# Mutating a minibinder against METTL21D

The target is the protein-lysine methyltransferase METTL21D.

Target sequence: MAAQLQDSGDENYFIREIEKNDGSCLQIKQCSKGDVGCVVWDAAIVLSKYLETKQFYDPQGGVSKWANKNILELGAGTGVVGLMAATLGAHVTVTDLEDLQHLLQMNIRDNQALVSSGSIVAKVLKWGEDVTEFLPPPDFILMADCIYYEESVKPLVKTLKDLAGPGTCVICCYEQRTMGNNPEVEKQFFELLLRDFRSEEIPLERQDPEFSSPDIHILHLYPLA

Starting binder sequence: QNPYLTREYIEEVWREADEELGTDNLEEVVFQVYLYYAEIGVFVRFRLEDYIPEELLEKHLNQ

In silico complex, binder last:
């Protein structure tokens, strides 16, 4: 049967299912156009499943470290990471450019039943621009695969500096790539970032055992005092 | 054992992406291959770049 989840029938929406540890599933609409896509990238899966690891959430114990935390996601794309956090009890703002707002809103609506105690909203945030709307600083900033375009490096670092407060933890997940200019973009990003943040790399044994890779890194970043 | 992740299948995905794009920019081909696996919903635990057919590497290195 044709999927009933596609909007107009002429859009190239297709569904990625992300199974949560409790057996329920996020239903994520994706669209692949010629841009950095509206698809669930592997770094978004790695970060989503990381949030569910038992250091943060044990469904048998009923304790979620995300419950009632204020979380902002940068470059949210489909919104899968922010949706995962919201299903774990967080109050989440997912952000991206204007062109992604319709996709984000659809995915929020489609998965609202799984967001029982948390909350999630979509807002526009262009990196490098004013962040006053998003203050005071959130408890966590989430970003998955945001280190890609050289021209975005400086605006992204500025946005992180403007958003993060003394109690903020940035959780950055990215896929390390070896071809083209990606290594130089990653180098430039971390050279700038580490002037104002310290980092802790999360080893594979603290990540989801199925949805992890030696080529996909998770960092916790803290503003320097 | 995943049929989408055998060496033969991955190399064919690389060849099809390169042929379809017709670009001299290898980074565009890399992006297209990663996009393909994201679209079919297959999580890849290794670098797809390690499976670029040698003839494609040679083609793009002769820029």
């Amino acid at each position: 049967m044709a999927a009933q989840l596609q909007d107009s029938g002429d859009e190239n929406y297709f569904i990625r299912e992300i199974e949560k540890n409790d057996g329920s599933c996020l239903q994520i609409k994706q669209c692949s156009k010629g841009d950095v896509g509206c698809v669930v990238w592997d770094a978004a899966i790695v970060l989503s499943k990381y949030l569910e690891t038992k250091q943060f959430y044990d469904p048998q114990g009923g304790v979620s470290k995300w419950a009632n935390k204020n979380i902002l996601e940068l470059g949210a794309g489909t919104g899968v990471v922010g949706l995962m956090a919201a299903t774990l009890g967080a109050h989440v703002t997912v952000t991206d450019l204007e062109d992604l707002q319709h996709l984000l809103q659809m995915n929020i609506r489609d998965n609202q039943a799984l967001v029982s105690s948390g909350s999630i909203v979509a807002k526009v945030l262009k990196w490098g621009e004013d962040v006053t709307e998003f203050l005071p600083p959130p408890d966590f900033i989430l970003m998955a695969d945001c280190i890609y375009y050289e021209e975005s490096v400086k605006p992204l670092v500025k946005t992180l500096k403007d958003l993060a407060g003394p109690g903020t933890c940035v959780i950055c997940c990215y896929e390390q790539r070896t071809m083209g200019n990606n290594p130089e973009v990653e180098k430039q990003f971390f050279e700038l970032l580490l002037r104002d943040f310290r980092s802790e790399e999360i080893p594979l044994e603290r990540q989801d055992p199925e949805f992890s890779s030696p080529d996909i890194h998770i960092l916790h970043l803290y503003p320097l005092a | 054992q995943n049929p989408y992740l055998t060496r033969e299948y991955i190399e064919e995905v690389w060849r099809e992406a390169d042929e379809e794009l017709g670009t001299d920019n290898l980074e565009e081909v890399v992006f297209q291959v990663y996009l393909y696996y994201a679209e079919i919903g297959v999580f890849v635990r290794f670098r797809l770049e390690d499976y670029i057919p040698e003839e494609l590497l040679e083609k793009h290195l002769n820029q």

All structures and binding changes here are computed predictions, with no measurement to confirm them.

## The second helix and the adjoining loop

Design 1. True or false: compared with the starting binder, our first reference, E39W changes binding very little.

Prediction: False; binding deteriorates. E39, on the binder's second helix, only grazes target F14 and S32. Tryptophan lies against both, plus Q30 and C31, so the added contact does not explain the loss. The reference stays.

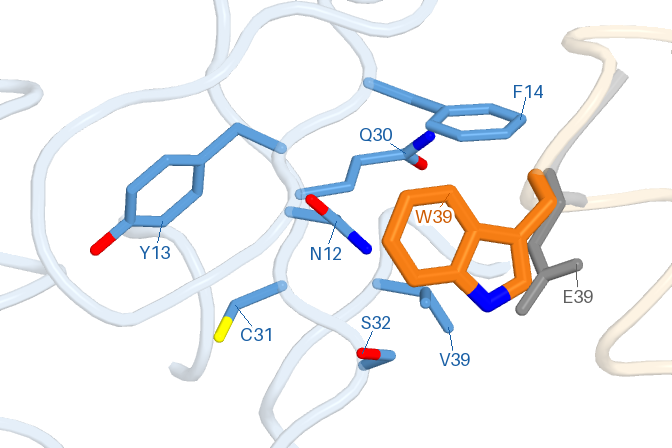
E39W beside target F14, Q30, C31 and S32, with the old side chain gray, the new one orange and target residues blue. Dashes in these pictures mark polar contacts in a single prediction; the text counts only contacts that most of the models share.

Design 2. Is V30A with E39L a neutral change for binding?

Prediction: No, it is beneficial. On the second helix, alanine keeps valine's contact with target M179, while leucine settles against target F14, S32 and V39. The backbone of binder A38 also gains a hydrogen bond to target Q30. Leucine plausibly suits this partly hydrophobic patch better than glutamate, though this design cannot separate the two mutations. Both enter the new reference.

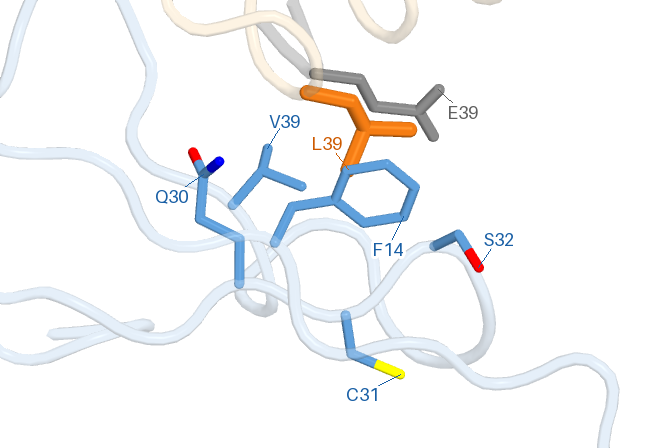
E39L beside target F14, S32 and V39.

Design 3. Does binding survive L35Y with G41P intact?

Prediction: No, it weakens greatly. Helix residue L35 rests on target V39 and W41, and loop residue G41 skims target R16. The mutant cannot be placed reliably, so its contacts are unknown. Tyrosine might crowd the interface, or proline might distort the loop. Neither is kept.

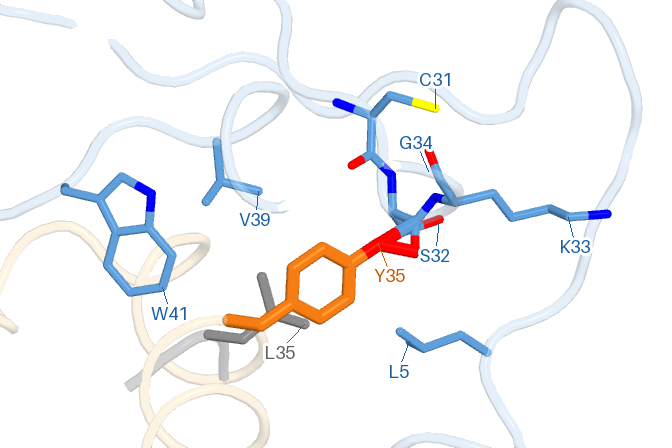
L35Y near target S32, V39 and W41.

Design 4. Weaker or stronger: the binder with E27N and R45M?

Prediction: Weaker. At helix position 27, asparagine still touches target M179, but hydrogen-bonds to the target backbone at G180 instead of N181. In the loop, methionine preserves R45's backbone hydrogen bond to target S213. Each mutation removes a charge, and either could be responsible. The reference is unchanged.

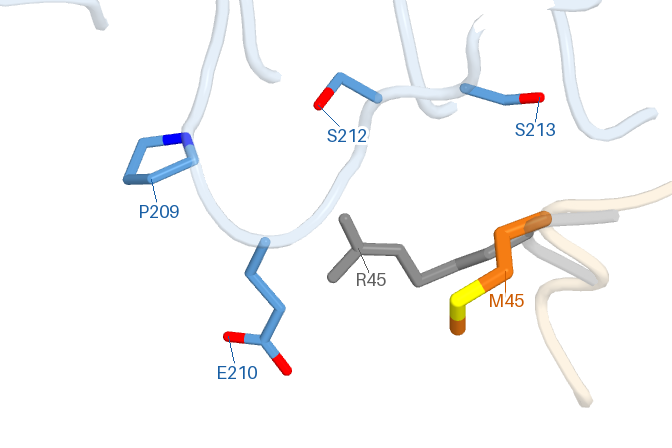
R45M near target P209, E210 and S213.

Design 5. Is it true that Y34R with I40E would leave binding unaffected?

Prediction: No, binding would rise. Helix residue Y34 lies against target R177. Arginine keeps that contact and adds a salt bridge to target E175, which may outweigh having two positive charges close together. Farther along the helix, E40 reaches target A3, where isoleucine has no lasting partner. The pair shares the credit and is carried into the new reference.

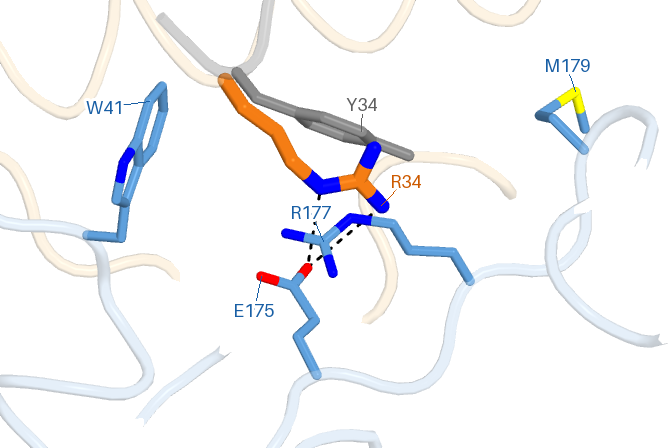
Y34R beside target W41, E175 and R177.

## Around target W41, D42 and M179

Design 6. True or false: compared with the reference, L35A changes binding very little.

Prediction: False; binding deteriorates sharply. From the helix, leucine spans target M1, V39 and W41, whereas alanine reaches only W41. Binder A38 also loses touch with W41. The short side chain probably leaves this hydrophobic surface poorly covered, and L35 stays.

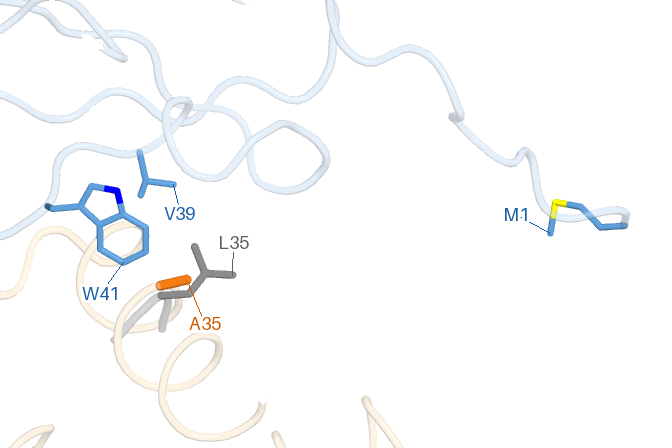
L35A beside target M1, V39 and W41.

Design 7. Is E40Y with I52Y neutral as far as binding goes?

Prediction: No, it is detrimental. Tyrosine at helix position 40 gives up the contact with target A3, while loop position 52 meets target M179 with either side chain. Binder E27 also slips off M179. These losses may matter, but cannot be pinned on one mutation. Both are dropped.

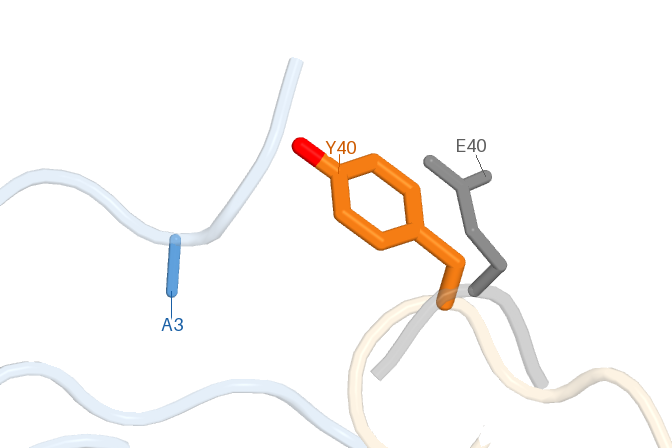
E40Y near target A3.

Design 8. Does binding come through G41W and V44Y intact?

Prediction: No, it weakens greatly. Where glycine only brushes target R16, tryptophan lies against I15 and R16. Tyrosine trades V44's backbone hydrogen bond to target D42 for packing and a hydrogen bond with target E175. Nearby, binder F43 loses target I45, and binder R45 loses its bonds to target P209 and S213. The added bulk seems to displace the loop, and the reference stands.

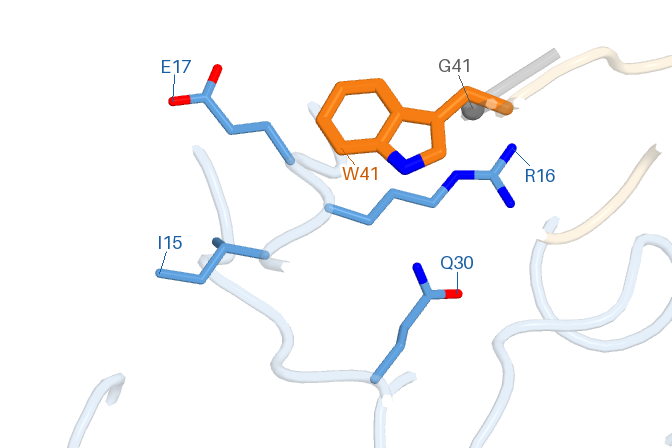
G41W beside target I15 and R16.

Design 9. Is the binder weaker or stronger with R47F?

Prediction: Neither. This loop arginine rests against target D215, and phenylalanine does too while also reaching Q176 and T178. The wider contact brings no clear gain, perhaps because it is offset by losing a positive charge near the aspartate. The reference keeps R47.

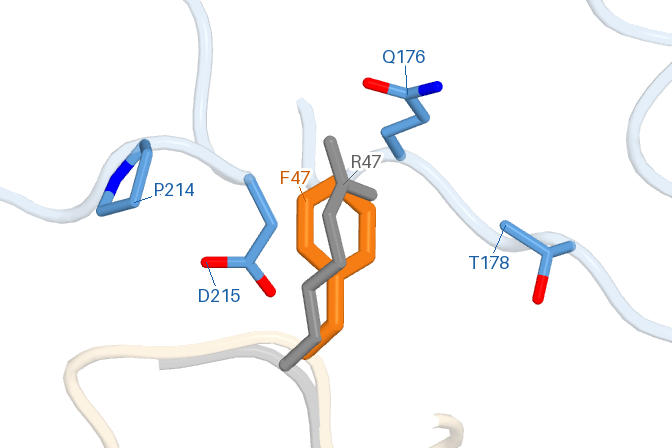
R47F beside target Q176, T178 and D215.

Design 10. Would L35F leave binding unaffected?

Prediction: No, binding would drop steeply. The ring still meets target V39 and W41, but exchanges M1 for S32. Binder A38 switches its backbone hydrogen bond from target R16 to Q30, and binder R45 loses its bond to target P209. The larger side chain may shift the helix, suggesting that shape matters here as well as hydrophobicity. L35 is retained.

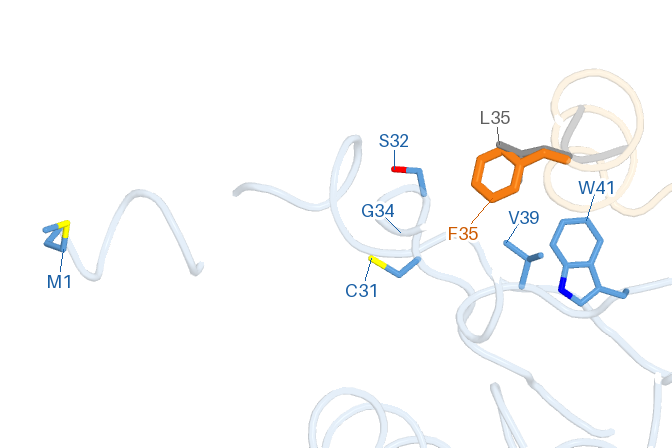
L35F among target M1, S32, V39 and W41.

Design 11. True or false: F43Y makes very little difference to binding.

Prediction: False; binding deteriorates greatly. Loop residue F43 nestles among target D42, I45, V46, F211 and S212. Tyrosine gains a hydrogen bond to the S212 backbone but loses I45, while binder R45 and E49 lose bonds to target S213 and T178, respectively. Making room for the hydroxyl probably unseats the loop. F43 stays.

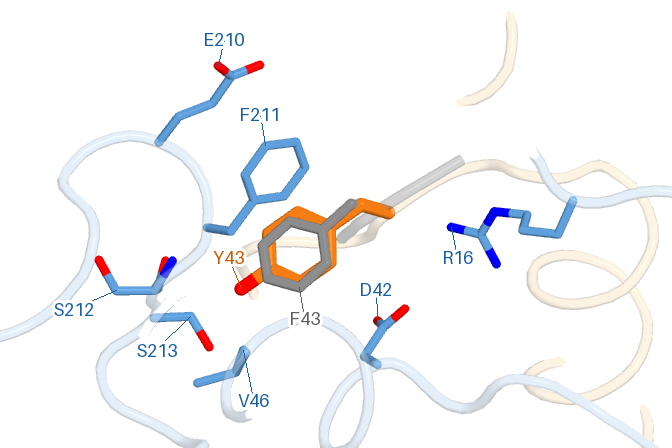
F43Y among target D42, V46, F211 and S212.

## Around target F14 and the flanking loops

Design 12. Is L39M with E49L a neutral change?

Prediction: No, it is highly detrimental. On the helix, methionine keeps target F14 and S32 and swaps Q30 for V39. In the loop, E49 lies along target R177, T178 and M179 and hydrogen-bonds to T178, whereas leucine hardly reaches this stretch. Losing those polar bonds is a plausible cause, although E49L is not tested alone. Neither mutation is kept.

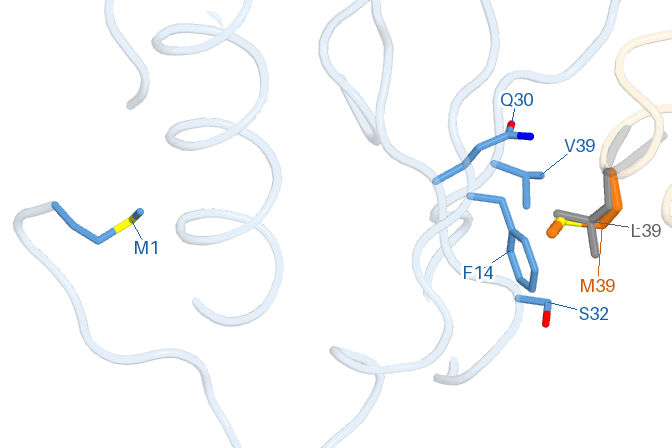
L39M beside target F14, Q30, S32 and V39.

Design 13. Does binding survive L35Y with E40W intact?

Prediction: No, it weakens. Tyrosine retains target V39 and W41 and hydrogen-bonds to the backbone of target S32, but loses M1. Tryptophan, on the same helix, loses E40's contact with target A3. Either change could contribute, and the reference remains as it is.

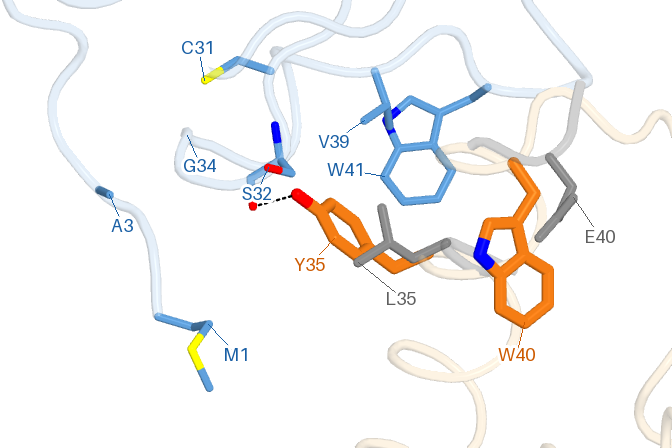
L35Y and E40W near target M1, A3, S32, V39 and W41.

Design 14. Weaker or stronger: the binder with L39E?

Prediction: Weaker. Leucine touches target F14, Q30 and S32, while the restored glutamate keeps only F14. Hydrogen bonds from binder A38 to target R16 and from binder E49 to target T178 also vanish. This single mutation supports the idea that leucine contributes to the gain in design 2. L39 stays.

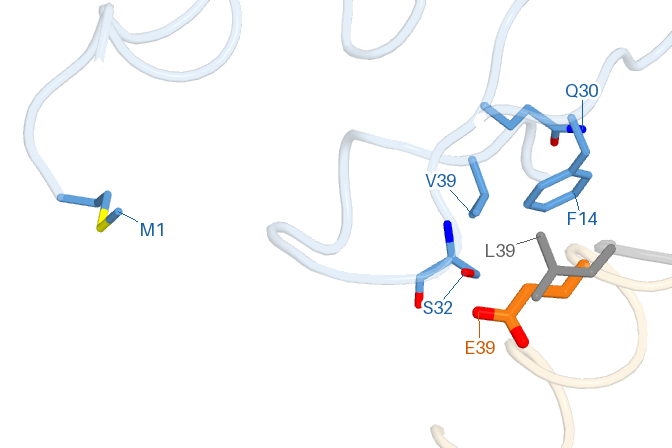
L39E beside target F14, Q30 and S32.

Design 15. Is it true that E40K with R45F would leave binding unaffected?

Prediction: No, binding would drop. Lysine on the helix loses the contact with target A3. Phenylalanine in the loop keeps the backbone bond to target S213, but cannot replace arginine's hydrogen bonds to the target backbone at P209 and E210. Either loss may count, and both mutations are discarded.

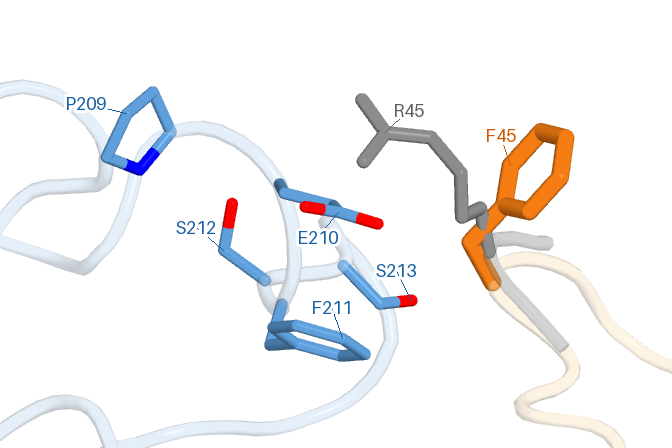
R45F near target P209, E210 and S213.

## Between target W41 and Y148

Design 16. True or false: compared with the reference, F31K with Q32E changes binding very little.

Prediction: False; binding deteriorates. Helix residue F31 lies on target V36 and W41, whereas lysine only grazes target Y148 and Y149. Next door, glutamate loses Q32's faint contact with target M1. The pair seems to give up packing with little in return, and is not kept.

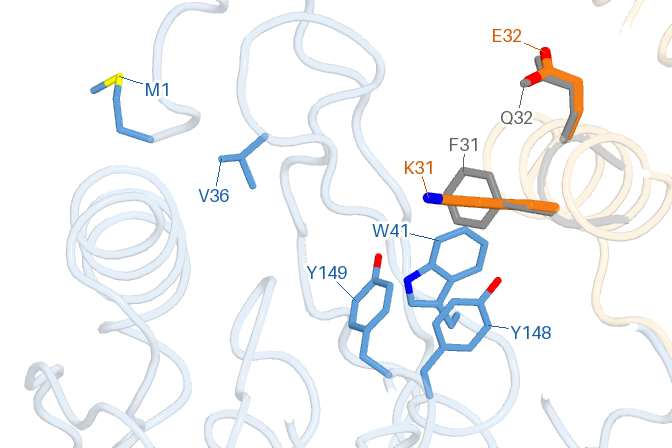
F31K and Q32E near target M1, V36, W41, Y148 and Y149.

Design 17. Is F31E neutral as far as binding goes?

Prediction: No, it is beneficial. Glutamate also leaves target V36 and W41, but settles against Y148 and forms a salt bridge with target R177. Binder R34 now touches target W41. The negative charge may also ease repulsion between R34 and R177, which lysine could not do. This becomes the reference.

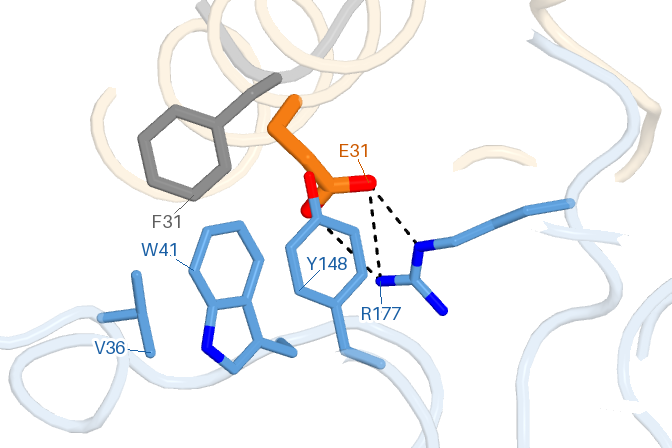
F31E among target V36, W41, Y148 and R177.

## The whole interface

Design 17 is the best overall. It carries V30A, F31E, Y34R, E39L and I40E, and is predicted to bind far better than the start, with a confidently modelled interface.

Final binder sequence: QNPYLTREYIEEVWREADEELGTDNLEEVAEQVRLYYALEGVFVRFRLEDYIPEELLEKHLNQ

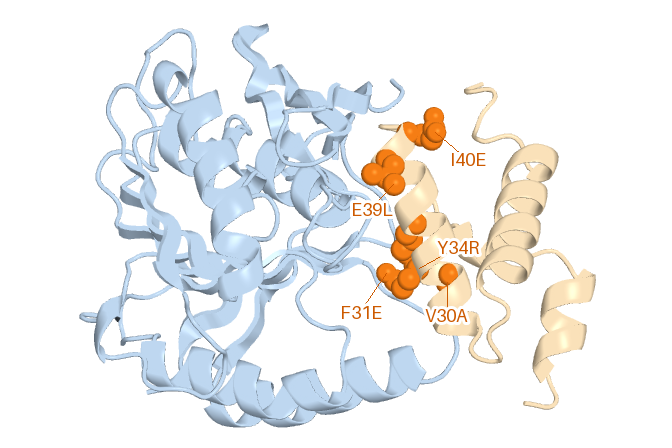
The final complex, with the target pale blue, the binder pale orange and side chains that differ from the start as orange spheres.

The predictions favor closely fitted hydrophobic side chains on the binder: leucine at 35 against target V39 and W41, leucine at 39 against target F14, and phenylalanine at 43 among target I45, V46 and F211. They also favor complementary charges, with binder E31 facing target R177 and binder R34 facing target E175. Binder E40 and the hydrogen-bonding R45 and E49 appear worth keeping, although their support, like that for R34, comes from paired mutations. Position 47 accepts either arginine or phenylalanine.

The predictions disfavor alanine or an aromatic ring at binder position 35, glutamate or tryptophan at 39, a hydroxyl on F43, and bulky residues at 41 and 44 together. A new local contact is often a poor trade when neighboring contacts are lost with it.